# Side-chain replacements in a minibinder modelled against Arthrobacter gluconokinase

Target, Arthrobacter gluconokinase: MAGLRPMAIMGVSGSGKTVLGQALGKRLGIPFIDADDLHPASNKALMAAGIPLTDADRIPWLNVVAATIAKGVSENQPSVVACSALKRTYRDLLRTQVSDLLLIYIDGAAEVIARRLEDREHEYMPASLLASQIATLEQPEADEAYIRVPAELTVEESADLILGTLHLSLAAPRAD

Starting minibinder, 64 residues: MSERSARDLAILLAGAARLDSEEFERAYEEVKKQNPSPALLAFADEIYEAYKKGKSASPFIGKV

Predicted complex (target, then binder):
Amino acid sequence: MAGLRPMAIMGVSGSGKTVLGQALGKRLGIPFIDADDLHPASNKALMAAGIPLTDADRIPWLNVVAATIAKGVSENQPSVVACSALKRTYRDLLRTQVSDLLLIYIDGAAEVIARRLEDREHEYMPASLLASQIATLEQPEADEAYIRVPAELTVEESADLILGTLHLSLAAPRAD
Amino acid sequence: MSERSARDLAILLAGAARLDSEEFERAYEEVKKQNPSPALLAFADEIYEAYKKGKSASPFIGKV
């Protein structure tokens, strides 16, 4: 996979990160990693209790995520990672080990999730956790490498857009 | 099967960064011709309107 960058799919919980990440991994023939699987047991207990994680809770986890991605890159196997990297500082921490990380930002999921809650559908996500994630979200900045996709697109539409964008970028000479 | 629609949308997205106006307009028209889903059309419209106003791609695609 010449020139393929490791990818982190970001967005709030319920935005479709896992489904899109699995689809991209399959189409590219590369591993998909769910960063939530890499949480220490103490974080998993907090999340199961509906208690929002603090920055201090996230730092050890993000270091493990970054190391996992970096190991794959060193072995010529970039990955697609689903990760709720909502703050710029979280993304910067990942980049200390994965300098060529490309973000896939699923945008608009908070409004979709809020609408589902208003429709009295029984989503198994406490409203306090969703509100905390929305309040924490810092959109990718212009100096970050990212592709934004609307949450309203189907998985296949999003994957097609992302792969088409990557194809055009890989066709152009890279500036080193 | 949707390879052409994905390519046209990718061209539109990349054009918000770097295309000349003729290529951008052509890519937008091609997306519309593919009978896109409402969500895909809405996104294409959003890119198009941002392009017409200021030609900045940063709301949709960063340093790629």
């Amino acid at each position: 996979m010449a020139g393929l960058r490791p990818m982190a799919i970001m967005g709030v919980s319920g935005s479709g990160k896992t489904v899109l990440g699995q689809a991209l991994g399959k189409r590219l023939g590369i591993p998909f990693i769910d960063a939530d699987d890499l949480h220490p047991a103490s974080n998993k207990a907090l999340m199961a209790a509906g208690i929002p994680l603090t920055d201090a809770d996230r730092i050890p986890w993000l270091n493990v995520v970054a190391a996992t991605i970096a190991k794959g890159v060193s072995e010529n196997q970039p990955s697609v990672v689903a990760c709720s990297a909502l703050k710029r500082t979280y993304r910067d921490l990942l980049r200390t080990q994965v300098s060529d990380l490309l973000l896939i930002y699923i945008d608009g999921a908070a409004e979709v999730i809020a609408r589902r809650l208003e429709d009295r559908e029984h989503e198994y996500m406490p409203a306090s956790l969703l509100a905390s994630q929305i309040a924490t979200l810092e959109q990718p900045e212009a100096d970050e490498a990212y592709i934004r996709v609307p949450a309203e697109l189907t998985v296949e539409e999003s994957a097609d857009l992302i792969l088409g964008t990557l194809h055009l970028s890989l066709a152009a000479p890279r500036a080193d | 099967m949707s390879e052409r629609s994905a390519r046209d949308l990718a061209i539109l997205l990349a054009g918000a960064a770097r295309l000349d106006s003729e290529e951008f307009e052509r890519a937008y028209e091609e997306v519309k011709k593919q009978n896109p889903s409402p969500a895909l059309l809405a996104f294409a419209d959003e890119i198009y309107e941002a392009y017409k106003k200021g030609k900045s791609a940063s709301p949709f695609i960063g340093k790629v």

The site comprised a target strand running from Tyr146 to Pro150, the loops on either side, and a helix bearing Glu157, Asp160, Leu161 and Gly164. In the starting design, binder helix 1 lay against that helix, while helix 3 reached Arg148, Pro150 and their neighbours. The binder's C-terminal tail ran along the strand, making backbone hydrogen bonds.

All structures and effects on binding came from computational prediction, and none was measured. Each mutant was built on the best design up to that point, called the current lead, and compared with it. Arg5 and all residues numbered above 100 belong to the target; the others belong to the binder.

## Helices 1 and 3 beside target Leu161

The Leu13Lys mutant's predicted affinity stayed level with that of the current lead, the starting design. Leu13, in helix 1, had only grazed target Ile147, Leu161 and Thr165. Lysine lay against Leu161 and hydrogen-bonded to the Arg148 backbone, but binder Ile61 lost its contact with Ile147. Gain and loss may have cancelled, and leucine was retained.

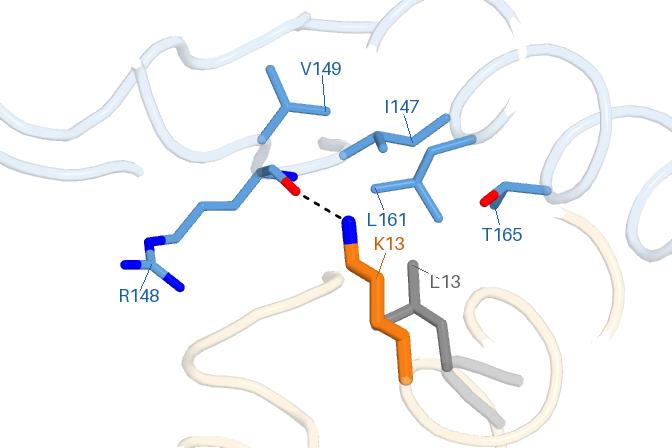
Leu13Lys near target Ile147, Arg148, Leu161 and Thr165, with the old side chain gray, the new one orange and target residues blue. Only one of the repeated predictions is pictured each time, with dashes for its possible hydrogen bonds; the discussion ignores those that don't recur across predictions.

Introducing Phe43Tyr improved predicted binding. Phe43, in helix 3, had rested on target Pro150 and Leu161. Tyrosine preserved those contacts, touched Arg148 and hydrogen-bonded to its backbone, while binder Glu3 came against Asp160. The added hydroxyl probably satisfied a polar group on the strand without sacrificing the ring's hydrophobic fit. This mutant became the current lead.

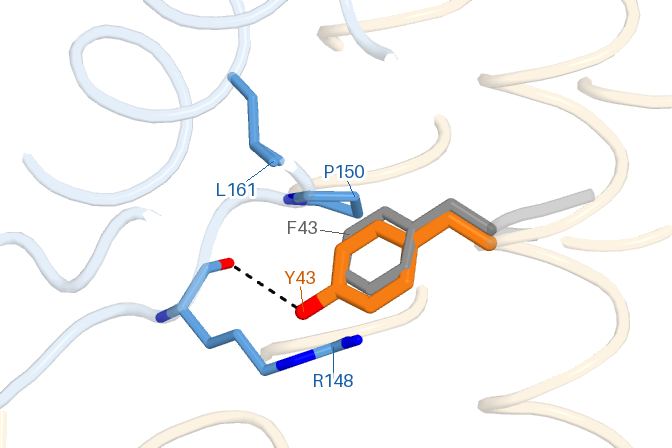
Phe43Tyr with target Arg148, Pro150 and Leu161.

The binder with Leu13Val was a weaker predicted hit than the current lead. Valine met target Leu161, where leucine had only brushed Ile147 and Thr165. Elsewhere, binder Leu40 lost contact with Glu157, and Met1 took over from Glu3 at Asp160. The short, β-branched side chain may have seated the helices less well than leucine or lysine, and it was not kept.

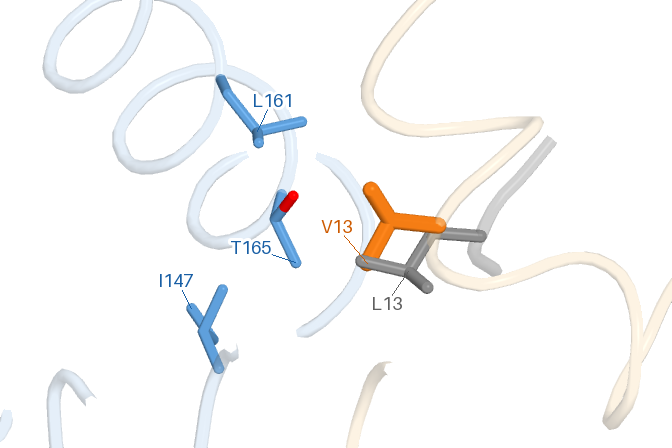
Leu13Val with target Ile147, Leu161 and Thr165.

## The tail along the target strand

Ser58Ile/Phe60His/Val64Met reduced modelled binding relative to the current lead. Ser58 had touched target Ala142 and hydrogen-bonded to Tyr146 through the backbone, whereas isoleucine scarcely reached Tyr146. His60 preserved the backbone pairing with Arg148, and Met64 kept a backbone bond to Arg5 while adding contact with Leu102. Looser anchoring at position 58 was a possible cause, but the three tail replacements were not separated, and all were dropped.

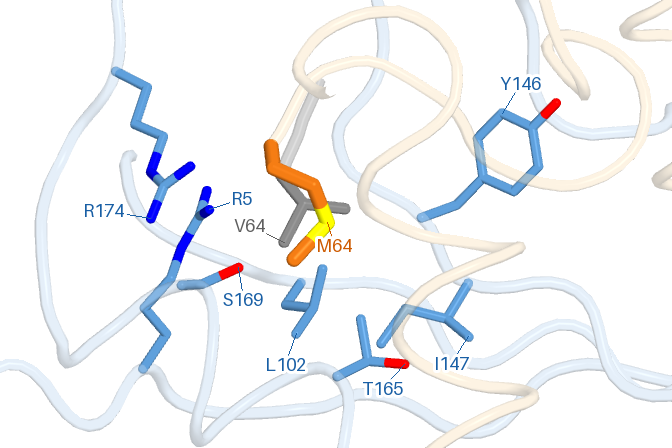
Val64Met with target Arg5, Leu102, Tyr146 and Ile147.

The predicted affinity of Ala10Ser/Phe60Leu sank far below that of the current lead, and no reliable binding mode emerged. Ala10 had sat against Gly164 and Thr165 on the target helix, a close approach where a hydroxyl might be hard to satisfy. Phe60 had paired with the Arg148 backbone. Either replacement could have been responsible.

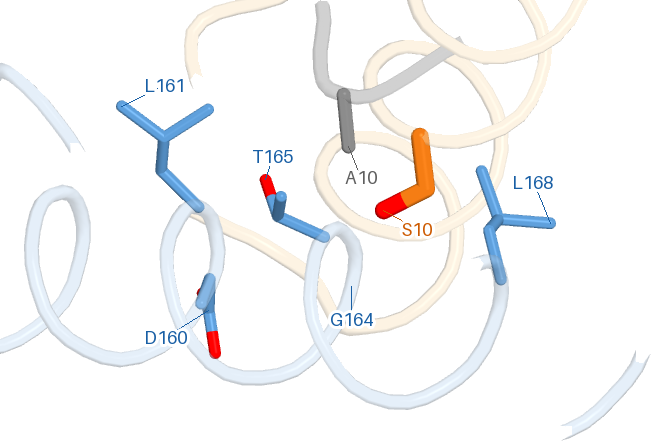
Ala10Ser with target Leu161, Gly164 and Thr165.

Introducing Phe60Asp alone brought a large decline in predicted binding and left the binder's placement uncertain. Aspartate could in principle have kept the backbone bond to target Arg148 and attracted its positive charge. However, it favours extended strands less than phenylalanine and offers little nonpolar surface, which may have unsettled the tail.

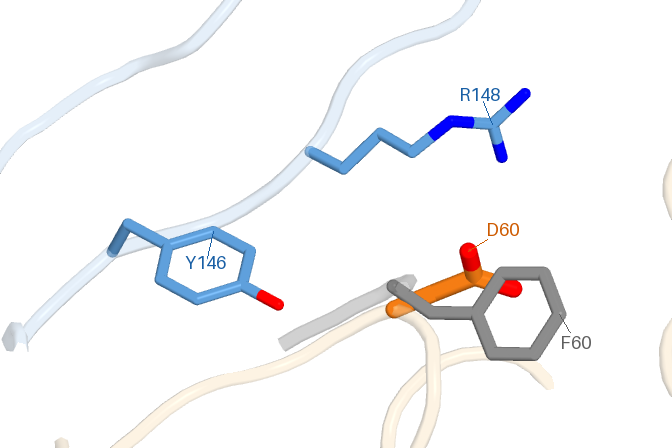
Phe60Asp with target Tyr146 and Arg148.

The binder with Gly62Ser was a stronger predicted hit than the current lead. Glycine had offered only backbone pairing with target Tyr146. Serine kept this, lay against Tyr146 and hydrogen-bonded to the backbones of Ala142 and Glu144. Neighbouring Lys63 exchanged its backbone bond to Glu144 for one to target Arg5, and settled against Glu144 and Ala145. The small hydroxyl side chain apparently tied the tail to the target loop, and the replacement was carried forward.

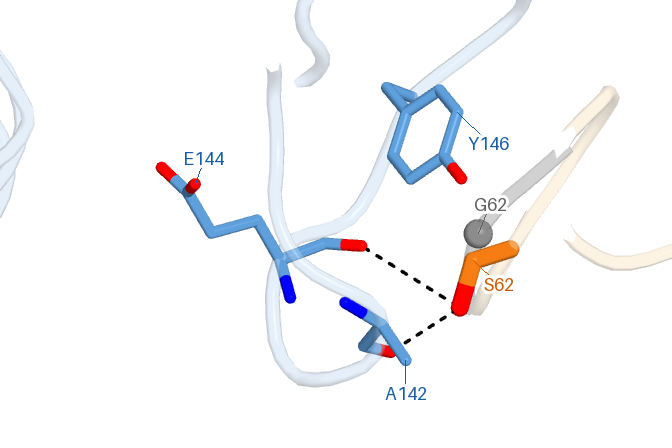
Gly62Ser with target Ala142, Glu144 and Tyr146.

## The helical face and its neighbouring loops

Ala6Lys/Asp20Ser/Tyr43Phe greatly reduced predicted binding, and the complex could not be modelled with confidence. Ala6 had lain against target Asp160, while Asp20, in a binder loop, had no consistent partner. Reverting Tyr43 removed the hydroxyl that bonded to Arg148, but the starting design had docked with phenylalanine there. Crowding by lysine at position 6 may therefore have contributed, despite its complementary charge.

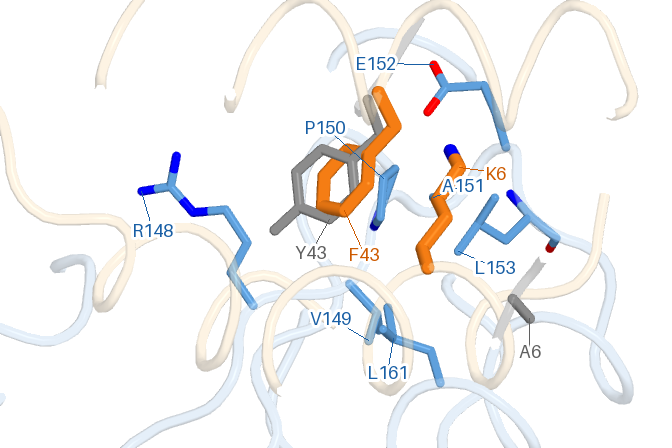
Tyr43Phe and Ala6Lys, with the mutant laid onto the earlier design's pose, shown with target Arg148, Pro150 and Leu161.

The Ile11Ala/Tyr43Arg/Lys63Arg mutant's computed affinity fell far below that of the current lead, with no dependable docking geometry. Ile11 had touched target Leu168, and Lys63 had lain along Asp143, Glu144 and Ala145. Arginine at position 43 removed the ring from Pro150 and Leu161 and would have put a positive charge near Arg148. This seemed the most disruptive change, although it was not isolated.

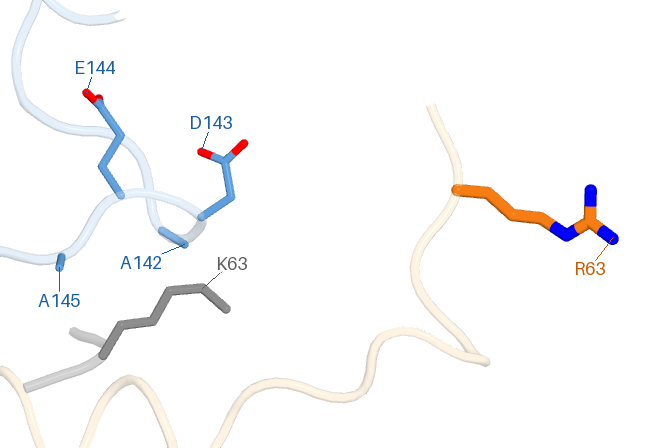
Lys63Arg, with the mutant laid onto the earlier design's pose, beside target Ala142 to Ala145.

Introducing Ala14Ile/Ser21Glu gave an improvement in predicted binding. Ala14, in helix 1, had reached only target Leu168, whereas isoleucine covered Thr165 as well. Position 21, in helix 2, made no steady contact as either serine or glutamate. Fuller hydrophobic coverage of the target helix was the likelier explanation, though an indirect effect of Glu21 could not be excluded. Both replacements entered the current lead.

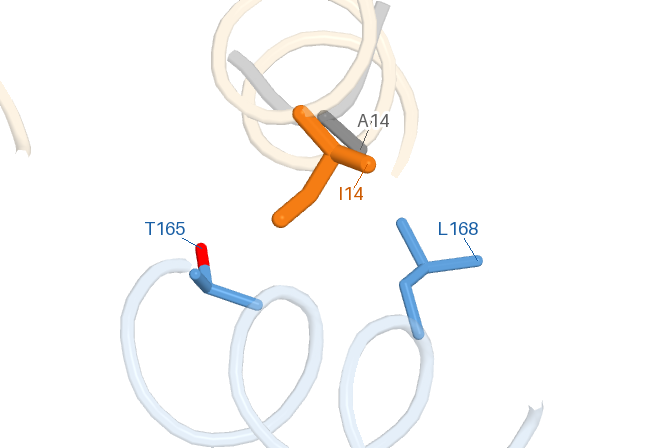
Ala14Ile with target Thr165 and Leu168.

The binder with Glu3Arg/Ala6Phe/Phe60Leu was a much weaker predicted hit, and its position on the target was unresolved. Glu3 had sat close to the like-charged target Asp160, so arginine there looked electrostatically reasonable. However, Ala6Phe put a bulky ring where a methyl group had met Asp160, and Phe60Leu removed the ring then lying against Arg148. Either could have masked any benefit of the charge reversal.

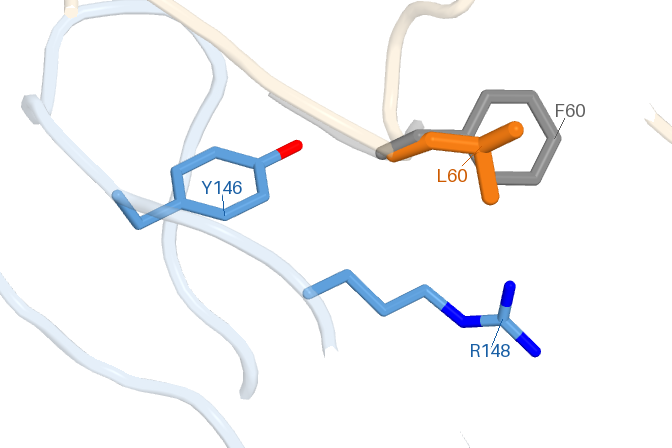
Phe60Leu with target Tyr146 and Arg148.

## The tail around target Tyr146 and Arg148

Ile11Phe/Pro59Asp/Phe60Asn sharply reduced modelled binding and yielded no trustworthy pose. Ile11 had contacted target Leu168, and Pro59 had only skimmed Tyr146 and Arg148. The tail replacements removed both proline's conformational restraint and the Phe60 ring against Arg148, plausibly loosening the strand pairing. The effect of the larger residue at position 11 could not be told apart.

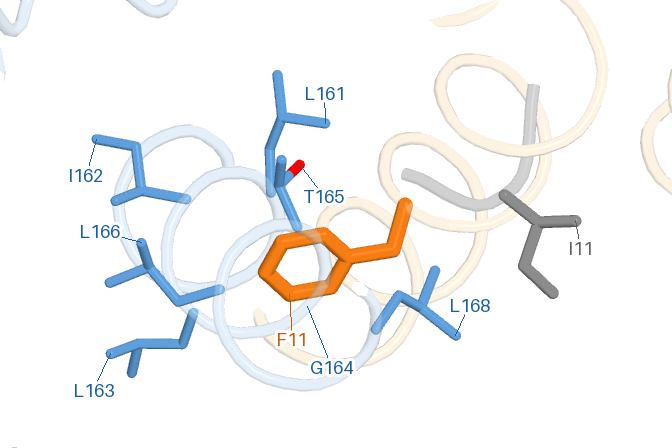
Ile11Phe, with the mutant laid onto the earlier design's pose, near target Gly164, Thr165 and Leu168.

The Phe60Met mutant's predicted affinity dropped far below that of the current lead. Methionine retained both the backbone pairing and the side-chain contact with target Arg148. Binder Arg18 and Ser58 lost hydrogen bonds to Leu168 and Tyr146, respectively, while Ser62 regained one to Glu144. These shifts did not readily explain so large a loss. A flat aromatic ring may have supported the arginine and the tail in a way that a flexible chain could not.

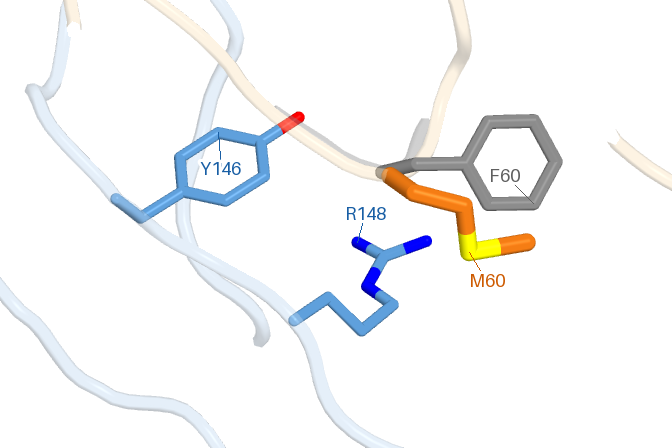
Phe60Met with target Tyr146 and Arg148.

Introducing Lys63Asn produced no appreciable shift in predicted binding. Lysine had lain along target Asp143, Glu144 and Ala145. Asparagine kept the Ala145 contact and the backbone bond to Arg5, and hydrogen-bonded to the backbones of Ala142, Asp143 and Glu144. These bonds may merely have offset the loss of a long, positive side chain beside an acidic loop. Lysine was retained.

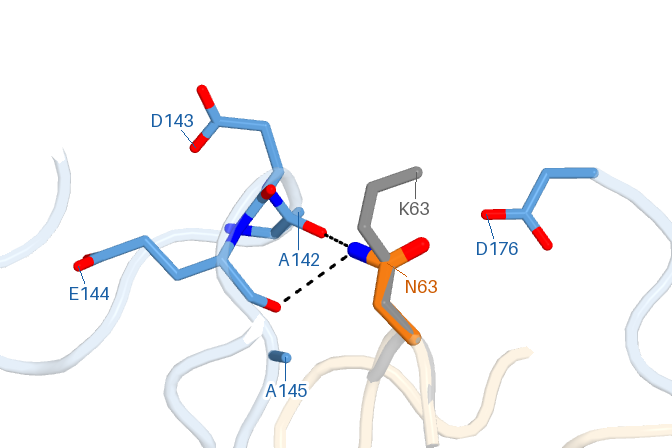
Lys63Asn with target Ala142, Asp143, Glu144 and Ala145.

The binder with Arg18Glu/Pro59Arg/Val64Thr was predicted to be a far weaker hit than the current lead. Arg18, in helix 1, had hydrogen-bonded to the backbone of target Leu168, and glutamate, which lacks a side-chain donor, found no partner. Position 59 remained marginal. Thr64 gave up valine's contact with Ile147 and only brushed Arg5 and Ala145, while Lys63 lost its hold on Arg5, Asp143 and Glu144. Helix 1 and the tail thus appeared to loosen together.

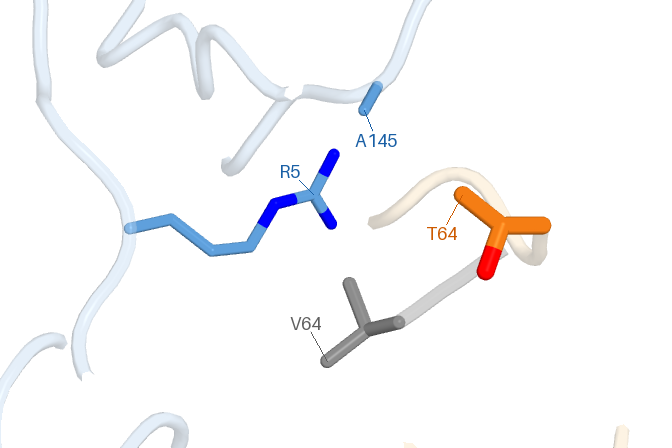
Val64Thr, with the old binder laid onto the new pose, beside target Arg5 and Ala145.

Ser62Asp greatly reduced expected binding, and no convincing complex was obtained. Serine had fitted against target Ala142 and Tyr146 and hydrogen-bonded to the Ala142 backbone. Aspartate is larger, cannot donate a side-chain hydrogen bond when ionised, and would have brought negative charge towards Asp143 and Glu144. That mismatch could explain why it fared poorly where both glycine and serine had been accommodated.

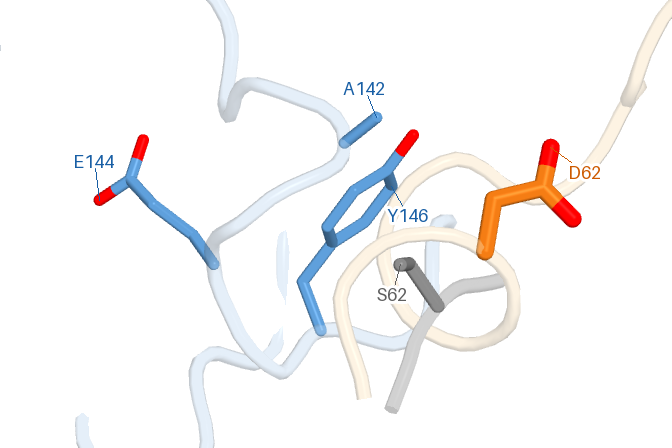
Ser62Asp, with the mutant laid onto the earlier design's pose, near target Ala142, Glu144 and Tyr146.

## Helix 1 from target Asp160 to Leu168

The Ala10Ile/Ile14Met/Phe60Ile mutant's predicted affinity lay far below that of the current lead. The binder shifted on the target: Ile10 met Leu161 instead of Gly164 and Thr165, and Met14 lost the contacts with Thr165 and Leu168. Ile60 no longer paired with the Arg148 backbone. Binder Arg7 and Ile11 made new contacts with the target helix as Glu3 and Ala6 left Asp160. Added bulk at position 10 may have displaced helix 1, but the loss of Phe60 confounded this reading.

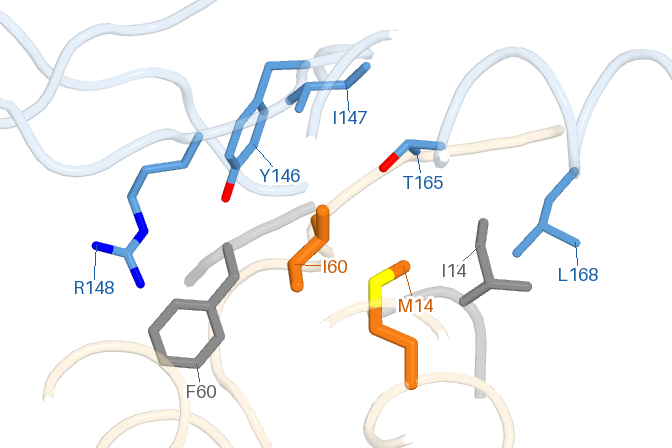
Phe60Ile and Ile14Met with target Tyr146, Arg148, Thr165 and Leu168.

Introducing Ile14Val/Ser37Asp caused a steep decline in predicted binding, leaving no well-defined pose. Valine shortened the side chain that had covered target Thr165 and Leu168, although the still smaller alanine had been tolerated earlier. Ser37, in the loop before helix 3, had hydrogen-bonded to Glu157. Aspartate would have replaced that donor with a repelling charge, making it the more plausible cause.

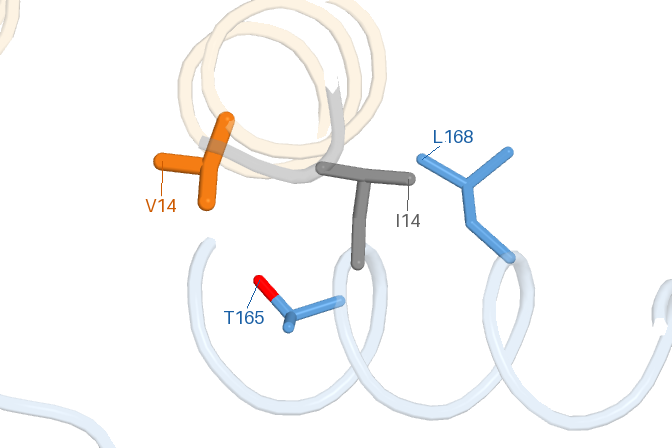
Ile14Val, with the mutant laid onto the earlier design's pose, beside target Thr165 and Leu168.

The binder with Glu3Ser/Ser5Ala/Ile11Thr was a stronger predicted hit than the current lead. Ser3 made only slight contact with target Asp160 and removed the like-charge pairing there. Binder position 5 stayed clear of the target, though alanine may have stabilised helix 1. Thr11 largely withdrew from Leu168, and the Ala39 contact with Leu153 and the Ser58 bond to Tyr146 were also lost. Relief of repulsion was a reasonable explanation, but no replacement was tested alone. All three were kept.

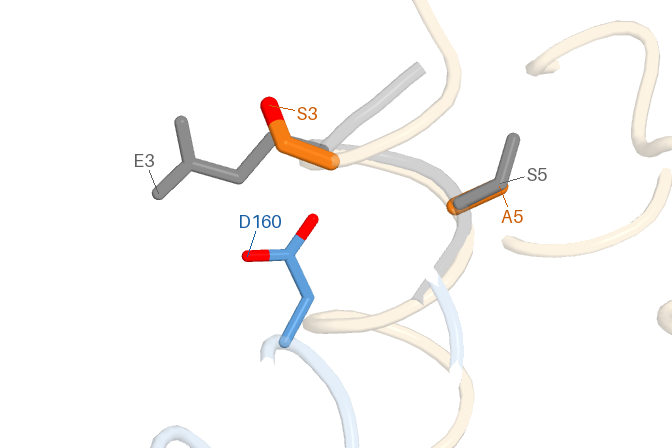
Glu3Ser and Ser5Ala with target Asp160.

## The assembled interface

That mutant was the best design overall. It carried Glu3Ser/Ser5Ala/Ile11Thr/Ala14Ile/Ser21Glu/Phe43Tyr/Gly62Ser, had a confidently modelled interface, and was predicted to bind far better than the starting design.

Final minibinder: MSSRAARDLATLLIGAARLDEEEFERAYEEVKKQNPSPALLAYADEIYEAYKKGKSASPFISKV

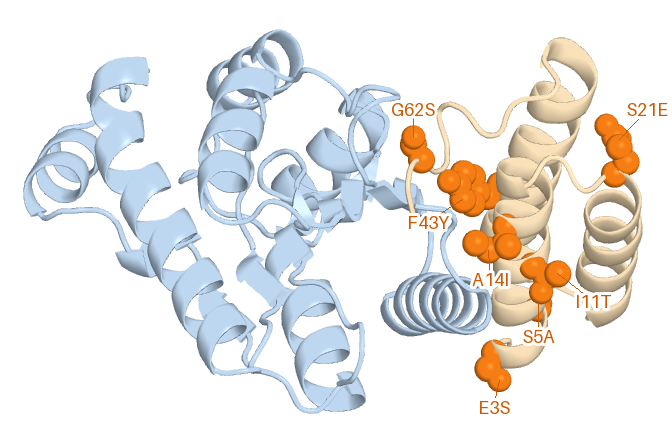
The final complex, with the target pale blue, the binder pale orange and side chains that differ from the start as orange spheres.

Along the target helix, the predictions favoured small residues at binder positions 6 and 10, leucines at 9 and 13 against Leu161, and isoleucine at 14 over Thr165 and Leu168. They also favoured hydrogen-bond donors at 18 and 37, for the Leu168 backbone and Glu157. Much of this evidence came from combined replacements or from contacts that simply persisted. In helix 3, tyrosine was preferred at 43, where it covered Pro150 and Leu161 and bonded to the Arg148 backbone. Leu40 lay against Leu153 and Glu157, and Glu46 formed a salt bridge with Arg148.

Along the target strand, the predictions favoured a backbone-paired tail with phenylalanine at 60, a small hydroxyl side chain at 62, and nonpolar Ile61 and Val64 against Ile147. Position 63 accepted lysine or asparagine. The clearest changes to avoid were replacing Phe60, which lowered predicted binding in every mutant that did so, and placing aspartate at 62. More tentatively, the predictions disfavoured bulk at 6 and 10, valine at 13, and acidic side chains facing Glu157 or Asp160.